Scientist: The starting design is a helical minibinder of 87 residues, and its target is a glutaredoxin domain-containing protein from Bacillariophyta.

Target sequence: MYHSLFIATLLSSCSAFAPSSTSIQRHATPSNVVVIGAPSHVRHSTQLSMSATNDKIQSLVDENPVLLFMKGSKLFPQCGFSNTACQILQSYNIDFHTVDVLADDEVRQGVKVFSDWPTIPQLYVCGEFIGGSDIMIEMYQSGELGEMIEKAKADMM

Starting binder: QKESDEEVDFIKDILKQLQEKEIKEKGVEGEDKKQAEKNLNVVLEAFKELIREAAKESPEARREMIAEMIANALMMILNIKEFLKPD

The two are predicted to dock like this:
């Protein structure tokens, strides 16, 4: 019941917030995330901007067996496509990680380049990009996503 | 089990009727209408599974999951234009 009150209350407000802060630490060189084929001056500028964001996205993908980039959070989805993706995953009764791209515009734009996929939400399972909401719906209805999630659940234990 | 599914199916039907009214009132047409219907149907089917699992735990867990289904569906229905905006 109080879950319902939370959802209704928050639909009237924007959850926009601050850019992510960077902590001091040693960073690996981002050699694996560079897009090949851009002009060198554009590639250099893009690489500097995208390298830090790609490292962050890669870390999230590597650290979380089931990862969903979405608009909003599990409790307060901000988009029907993100809500649908989130509810599909919740039906499998798993612990999955979500990243609210409305909280960080660099991640929002960067994950589209990272996956070469133009929309949110985006699902990653065991480090591999699976697809967006339409692909998730299709795989949910076929049972294919359920099988993939069951394998990921076994690896989480 | 059978009784549980019948109640949930009745609620799902009401929610689908509410969406149909909202679609008409807001003038949602074409691909947006199809997408809204597909999204709600998938969410309701996902919740039906969660409700069945919750019923195994307790009647209270079942009731809470039904309330979550209704709240989530109403959020989608009442904010249909906002929730269909592409990225």
């Amino acid at each position: 019941m109080y879950h319902s009150l939370f959802i209704a209350t928050l639909l009237s407000s924007c959850s926009a917030f601050a850019p992510s802060s960077t902590s001091i630490q040693r960073h690996a060189t981002p050699s694996n995330v560079v897009v090949i084929g851009a002009p060198s001056h554009v590639r250099h500028s893009t690489q500097l901007s995208m390298s830090a964001t790609n490292d962050k996205i890669q870390s999230l993908v590597d650290e979380n067996p089931v990862l969903l980039f979405m608009k909003g959070s599990k409790l307060f989805p901000q988009c029907g496509f993100s809500n649908t993706a989130c509810q599909i995953l919740q039906s499998y009764n798993i612990d999955f990680h979500t990243v609210d791209v409305l909280a960080d515009d660099e991640v929002r734009q960067g994950v589209k380049v990272f996956s070469d996929w133009p929309t949110i939400p985006q699902l990653y399972v065991c480090g591999e990009f699976i697809g967006g909401s339409d692909i998730m719906i299709e795989m949910y209805q076929s049972g294919e996503l359920g099988e993939m999630i069951e394998k990921a659940k076994a690896d989480m234990m | 089990q059978k009784e549980s599914d019948e109640e949930v199916d009745f609620i799902k039907d009401i929610l689908k009727q509410l969406q149909e009214k909202e679609i008409k009132e807001k003038g949602v047409e074409g691909e947006d209408k199809k997408q809204a219907e597909k999204n709600l149907n998938v969410v309701l089917e996902a919740f039906k599974e969660l409700i069945r699992e919750a019923a195994k735990e307790s009647p209270e867990a079942r009731r809470e999951m039904i309330a979550e289904m209704i709240a989530n569906a109403l959020m989608m229905i009442l904010n249909i234009k906002e929730f269909l905006k592409p990225d």

How does it sit?

Colleague: Every structure and outcome here is computed, and none has been tested experimentally. The binder's second helix lies across the target, with Val42 against the target's Thr84, Ile88, Ile137 and Tyr140, and Leu50 against its Gln90 and Ser91. The third helix reaches the target's Cys79, Gly80 and Asn83. At the binder's tail, Asp87 forms salt bridges with the target's Lys71, Arg108 and Lys112.

Scientist: Could L50N+N72R cost the binder some of its grip?

Colleague: Yes, the predicted grip loosens drastically. The edits replace Leu50 and the third helix's Asn72, which hydrogen-bonds to the target's Asn83. No reliable binding arrangement emerges, so I can't describe new contacts or blame either edit alone.

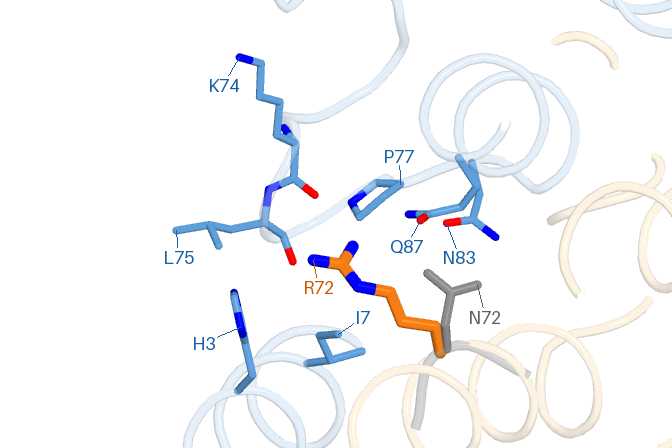
N72R overlaid on the earlier pose near the target's Pro77, Asn83 and Gln87, with the old side chain gray, the new one orange and target residues blue. Dashes in these pictures mark polar contacts in a single prediction; a bond that most other predictions lack is treated as absent in the text.

Scientist: Is A46G an improvement over the starting design?

Colleague: No, it's predicted to be a large step backward. Ala46, in the second helix, makes a backbone hydrogen bond to the target's Tyr140, and with glycine the binder has no dependable placement. Glycine keeps the backbone atoms, so the cause may be the missing methyl group or a floppier helix.

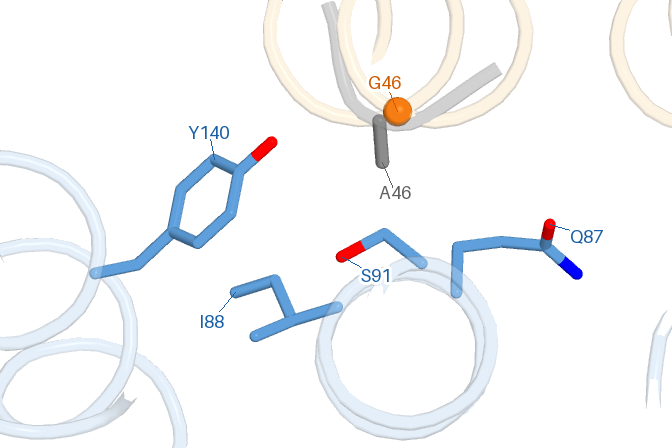
A46G beside the target's Gln87, Ile88, Ser91 and Tyr140.

Scientist: Could E53R+F83W weaken the interaction?

Colleague: Unlikely; it should strengthen it greatly, and this variant becomes the current lead. In the second helix, Glu53 has no lasting contact, whereas arginine hydrogen-bonds to the backbone of the target's Ser91 and rests against Asn93. In the third, tryptophan keeps Phe83's contacts with the target's Cys79 and Gly80, including a backbone hydrogen bond to Gly80, and its larger ring adds Pro77, Gln78 and Asn83. Both edits plausibly help, but the binder also shifts, and I can't divide the credit.

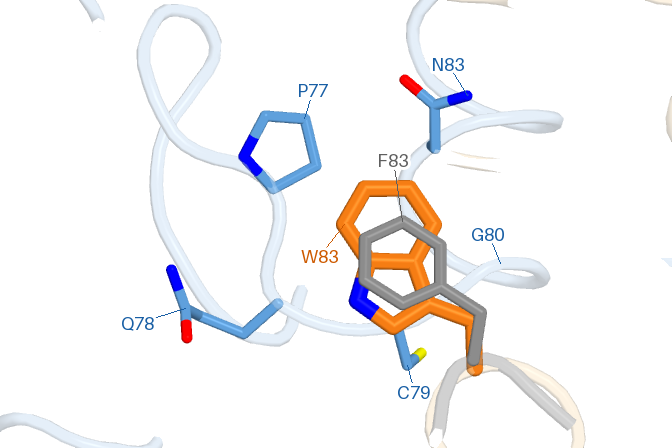
F83W with the target's Pro77, Gln78, Cys79, Gly80 and Asn83, the old binder overlaid on the new pose.

Scientist: Might N39Q+E68R loosen the current lead's hold?

Colleague: No, the modelled hold stays about as before, so we keep the current lead. Asn39, in the second helix, only grazes the target, while the longer glutamine meets its Phe81 and hydrogen-bonds to Thr84. Position 68, in the third helix, makes no sustained contact either way. The binder's Trp83 also loses the target's Pro77, so gains and losses may cancel.

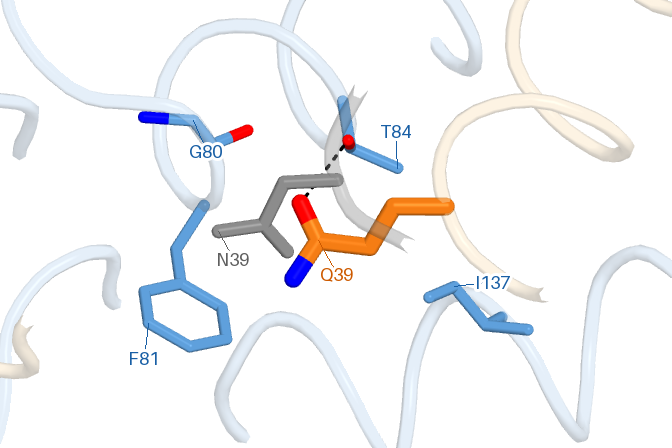
N39Q near the target's Gly80, Phe81, Thr84 and Ile137.

Scientist: Does F10Y improve on the current lead?

Colleague: No, it's predicted to be on par, and isn't kept. Neither ring at this first-helix position touches the target consistently, so the added hydroxyl has no evident partner there.

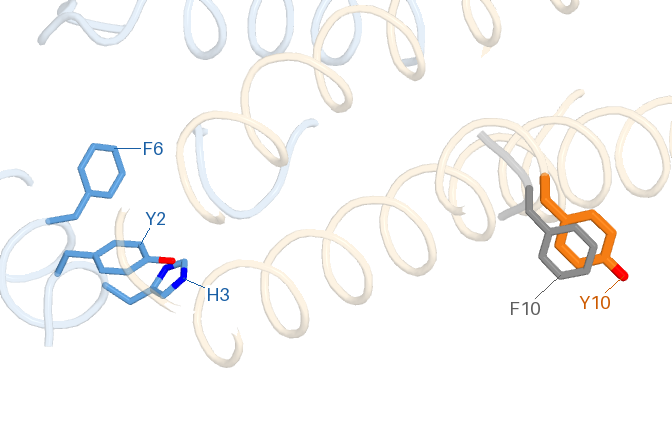
F10Y with the target's Tyr2, His3 and Phe6.

Scientist: Could N39L weaken binding?

Colleague: Unlikely; it should strengthen it, making this the current lead. Where asparagine only brushes the surface, leucine settles against the target's Gly80, Phe81 and Thr84. A nonpolar side chain probably suits this patch because it can cover the aromatic ring without burying a polar amide.

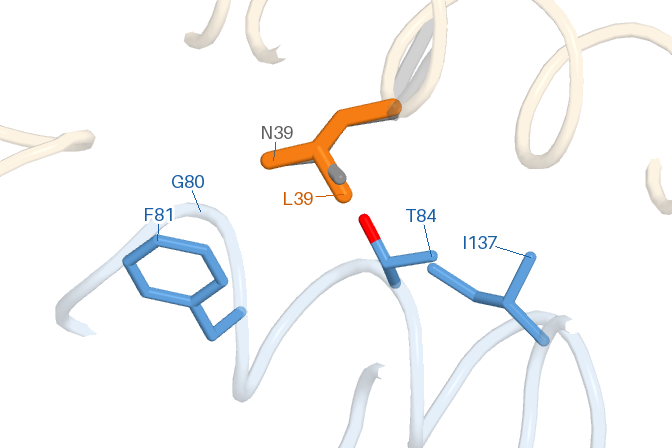
N39L beside the target's Gly80, Phe81, Thr84 and Ile137.

Scientist: Could L39F+E49I+D87V cost some grip?

Colleague: Yes, the computed grip is far looser. Phenylalanine keeps Leu39's contacts and adds the target's Ile137, and isoleucine at 49, in the same helix, leans on the target's Ser91, which glutamate only skims. But valine can't replace Asp87's salt bridges to the target's Lys71, Arg108 and Lys112. The binder also loses Ala46's hydrogen bond and part of Trp83's packing. I suspect the missing charge, though it isn't tested alone.

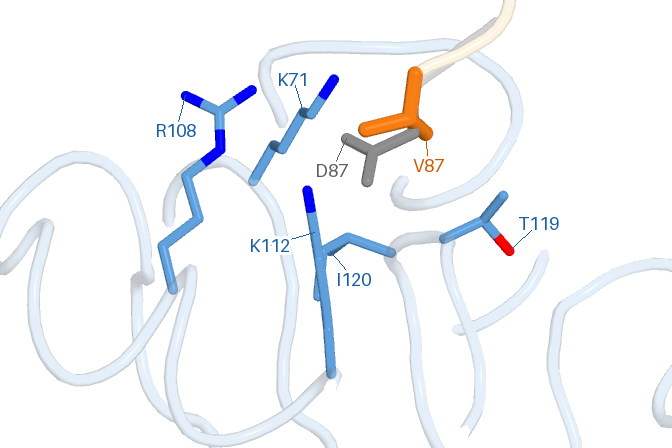
D87V with the target's Lys71, Arg108, Lys112, Thr119 and Ile120, the old binder overlaid on the new pose.

Scientist: Is A46L an improvement for binding?

Colleague: No, the prediction is a big step backward. Alanine sits against the target's Gln87 and hydrogen-bonds through its backbone to Tyr140. Leucine touches Gln87, Ile88 and Tyr140 but lacks that bond, and the binder's Val42, Val43 and Leu50 each lose a contact. The extra bulk may prop the helix away. Given the glycine result, alanine looks the best-fitting size.

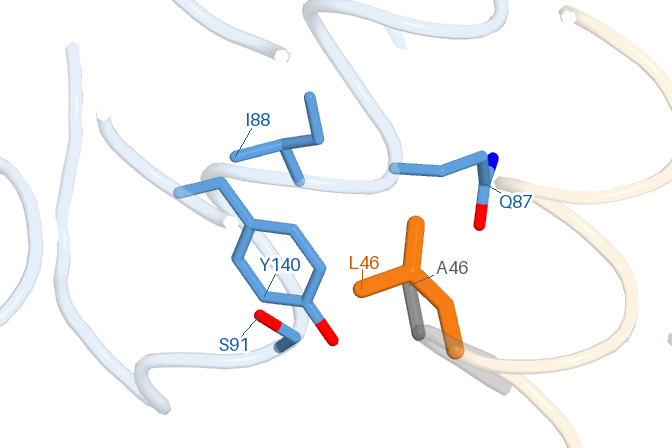
A46L among the target's Gln87, Ile88, Ser91 and Tyr140.

Scientist: Could L50E weaken the interaction?

Colleague: Unlikely; it should stay similar, and the current lead stands. Leucine lies against the target's Gln90 and Ser91, while glutamate keeps only Gln90. This polar patch apparently doesn't require a hydrophobic partner.

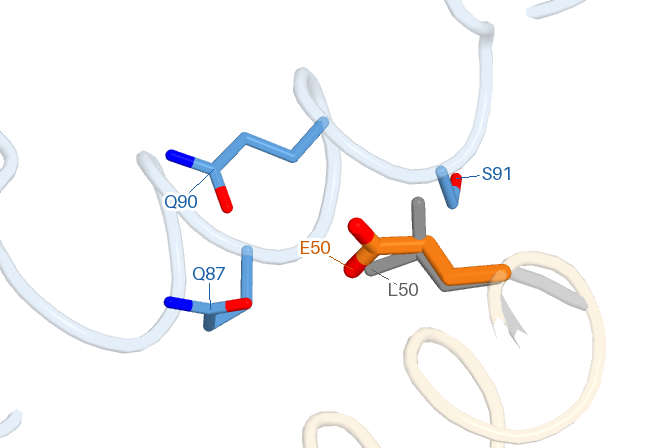
L50E near the target's Gln87, Gln90 and Ser91, the old binder overlaid on the new pose.

Scientist: Might L39S take away some grip?

Colleague: Yes, the predicted grip slackens sharply. Serine gives up leucine's packing on the target's Gly80, Phe81 and Thr84, and only grazes Thr84 and Ile137. The binder's Val42 trades the target's Thr84 for Gln141, and its Trp83 loses Pro77 and Gln78. Serine seems too small and polar to fill the space and steady the neighboring contacts.

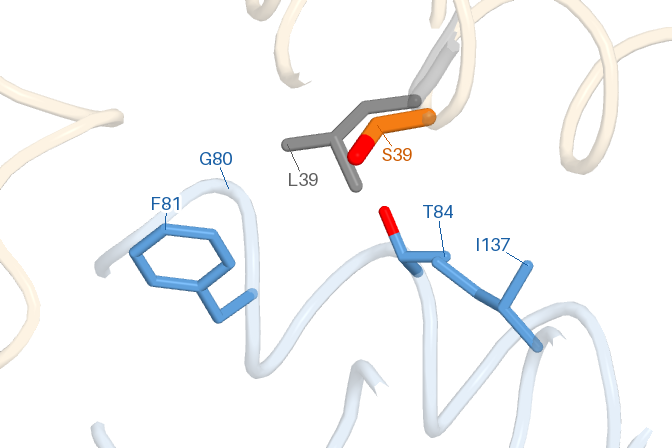
L39S with the target's Gly80, Phe81, Thr84 and Ile137.

Scientist: Is R53K better than the current lead?

Colleague: No, it's a predicted step backward. In the current lead, Arg53 hydrogen-bonds to the backbones of both Gln90 and Ser91 on the target. Lysine keeps the Ser91 bond and the contact with Asn93, but loses the bond to Gln90. The charge is unchanged, so arginine's advantage probably lies in a broad guanidinium group that can span two carbonyls.

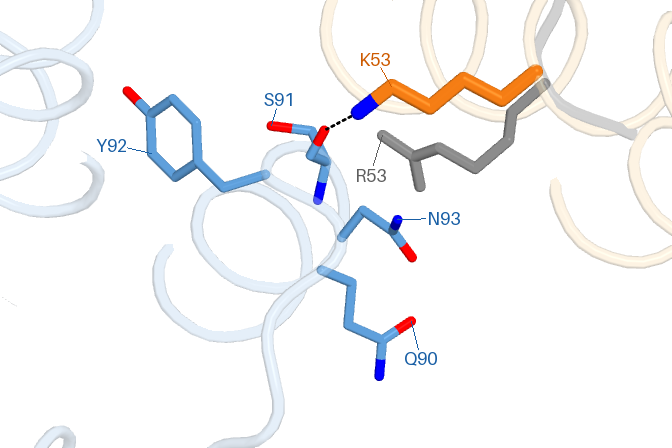
R53K beside the target's Gln90, Ser91, Tyr92 and Asn93.

Scientist: Could L39D+V42A weaken binding?

Colleague: Yes, it likely weakens it severely, and no convincing complex is predicted. Leu39 and Val42 together cover the target's largely nonpolar surface from Phe81 to Tyr140. Adding a charge there and trimming the valine could each hurt, but their effects can't be separated.

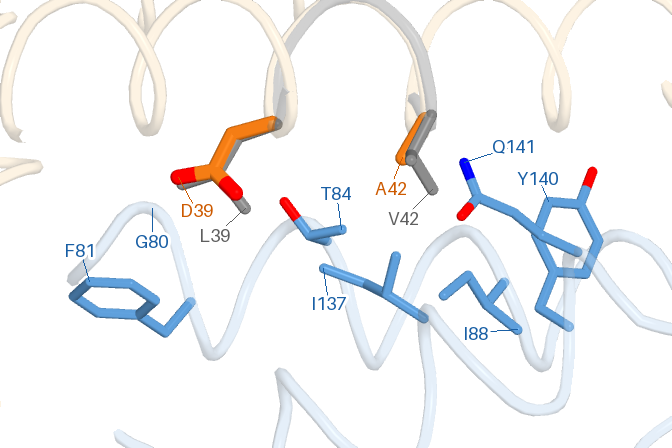
L39D+V42A overlaid on the earlier pose near the target's Phe81, Thr84, Ile88, Ile137 and Tyr140.

Scientist: Could S4V+Q35M+L50R cost the binder some grip?

Colleague: No, the modelled grip tightens, and all three edits carry forward into the current lead. Position 4, in the first helix, has no persistent target contact before or after. Methionine at 35, in the second helix, rests on the target's Phe81 as glutamine does, perhaps as a better nonpolar match. Arginine keeps Leu50's packing on the target's Gln90 and Ser91 and adds hydrogen bonds to Gln87 and Gln90. Those bonds are an appealing explanation, but no variant isolates them.

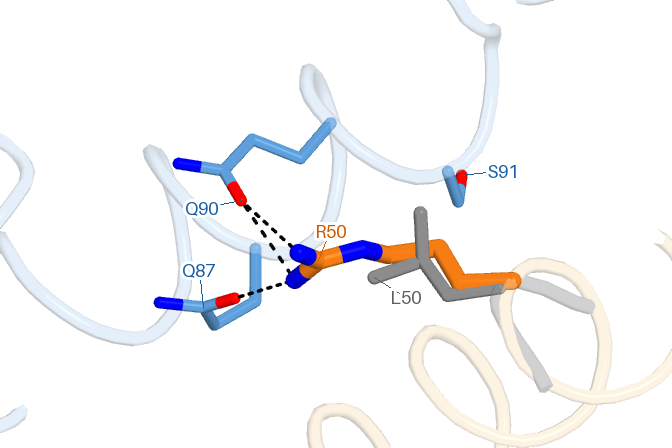
L50R with the target's Gln87, Gln90 and Ser91.

Scientist: Is K38R+E45R+R50H an improvement?

Colleague: No, it's a step back in predicted binding. All three sit in the second helix. Arginine at 38 touches the target's Ile137 just as lysine does, and arginine at 45 lies against its Tyr140, which glutamate hardly reaches. Histidine, however, drops Arg50's hydrogen bonds and only brushes the target's Gln90. Its shorter reach may explain the decline, though the other edits could contribute.

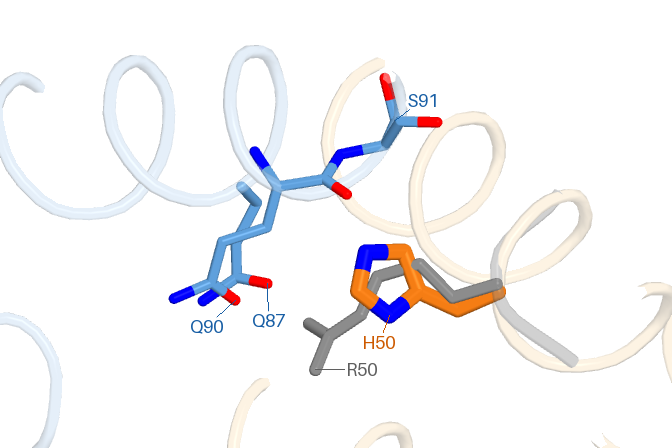
R50H near the target's Gln87, Gln90 and Ser91.

Scientist: Could M76F+L84E+D87E weaken the interaction?

Colleague: Yes, it likely weakens it. In the third helix, Met76 makes only glancing contact, while phenylalanine meets the target's Gly80. Position 84 just skims the target's Phe81 either way. Glutamate at 87 keeps the salt bridge to the target's Arg108, but loses those to Lys71 and Lys112, along with the packing on Thr119 and Ile120. That suggests length matters as well as charge, with the caveat that three residues change together.

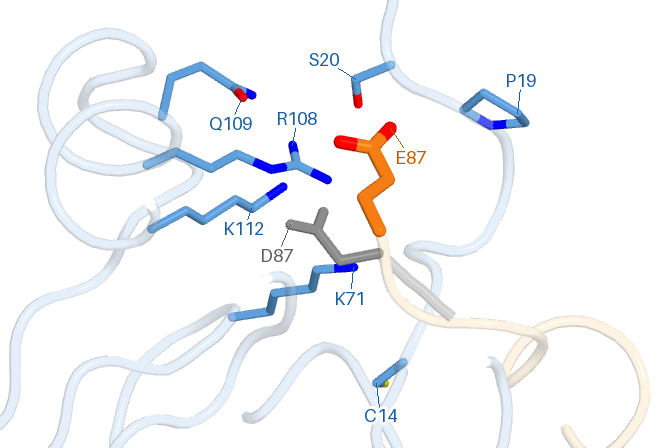
D87E with the target's Lys71, Arg108 and Lys112, the old binder overlaid on the new pose.

Scientist: Might K38Q+L39A+A46Y loosen the hold?

Colleague: Yes, the predicted hold is far weaker, with no trustworthy placement to inspect. The edits replace Lys38, which lies against the target's Ile137, shrink Leu39, and put a large ring at Ala46. The last two echo the losses with L39S and A46L, but no single edit can be blamed here.

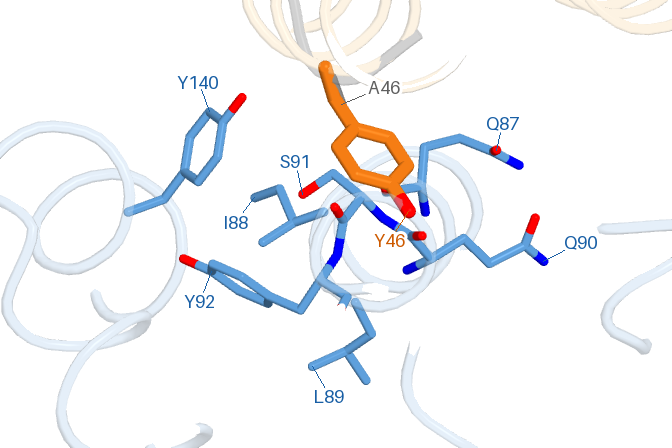
A46Y overlaid on the earlier pose near the target's Gln87, Ile88, Ser91 and Tyr140.

Scientist: Which design comes out best overall?

Colleague: The one carrying S4V+Q35M+N39L+L50R+E53R+F83W. It is predicted to bind far better than the starting design, and its interface is modelled with confidence.

Final binder: QKEVDEEVDFIKDILKQLQEKEIKEKGVEGEDKKMAEKLLNVVLEAFKERIRRAAKESPEARREMIAEMIANALMMILNIKEWLKPD

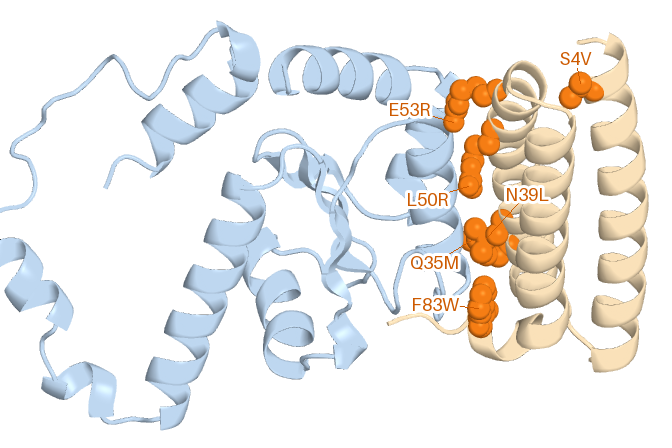
The whole final complex, with the target pale blue, the binder pale orange and the side chains that differ from the start as orange spheres.

Scientist: So what does this target want from a binder?

Colleague: The predictions favor a close-fitting helix with a nonpolar middle. On the binder, that means leucine at 39 against the target's Phe81 and Thr84, valine at 42 toward its Ile88 and Ile137, and alanine at 46 by its Tyr140. Further along, they favor long hydrogen-bond donors: arginine at 53 for the backbone of the target's Gln90 and Ser91, and probably arginine at 50 for its Gln87 and Gln90.

With less certainty, since these positions change only alongside others, they favor tryptophan at 83 over the target's Pro77 to Gly80, asparagine at 72 facing its Asn83, and aspartate at 87 among its Lys71, Arg108 and Lys112. They argue against glycine or bulk at 46, a small polar residue at 39, lysine in place of Arg53, and probably any edit that gives up Asp87's salt bridges.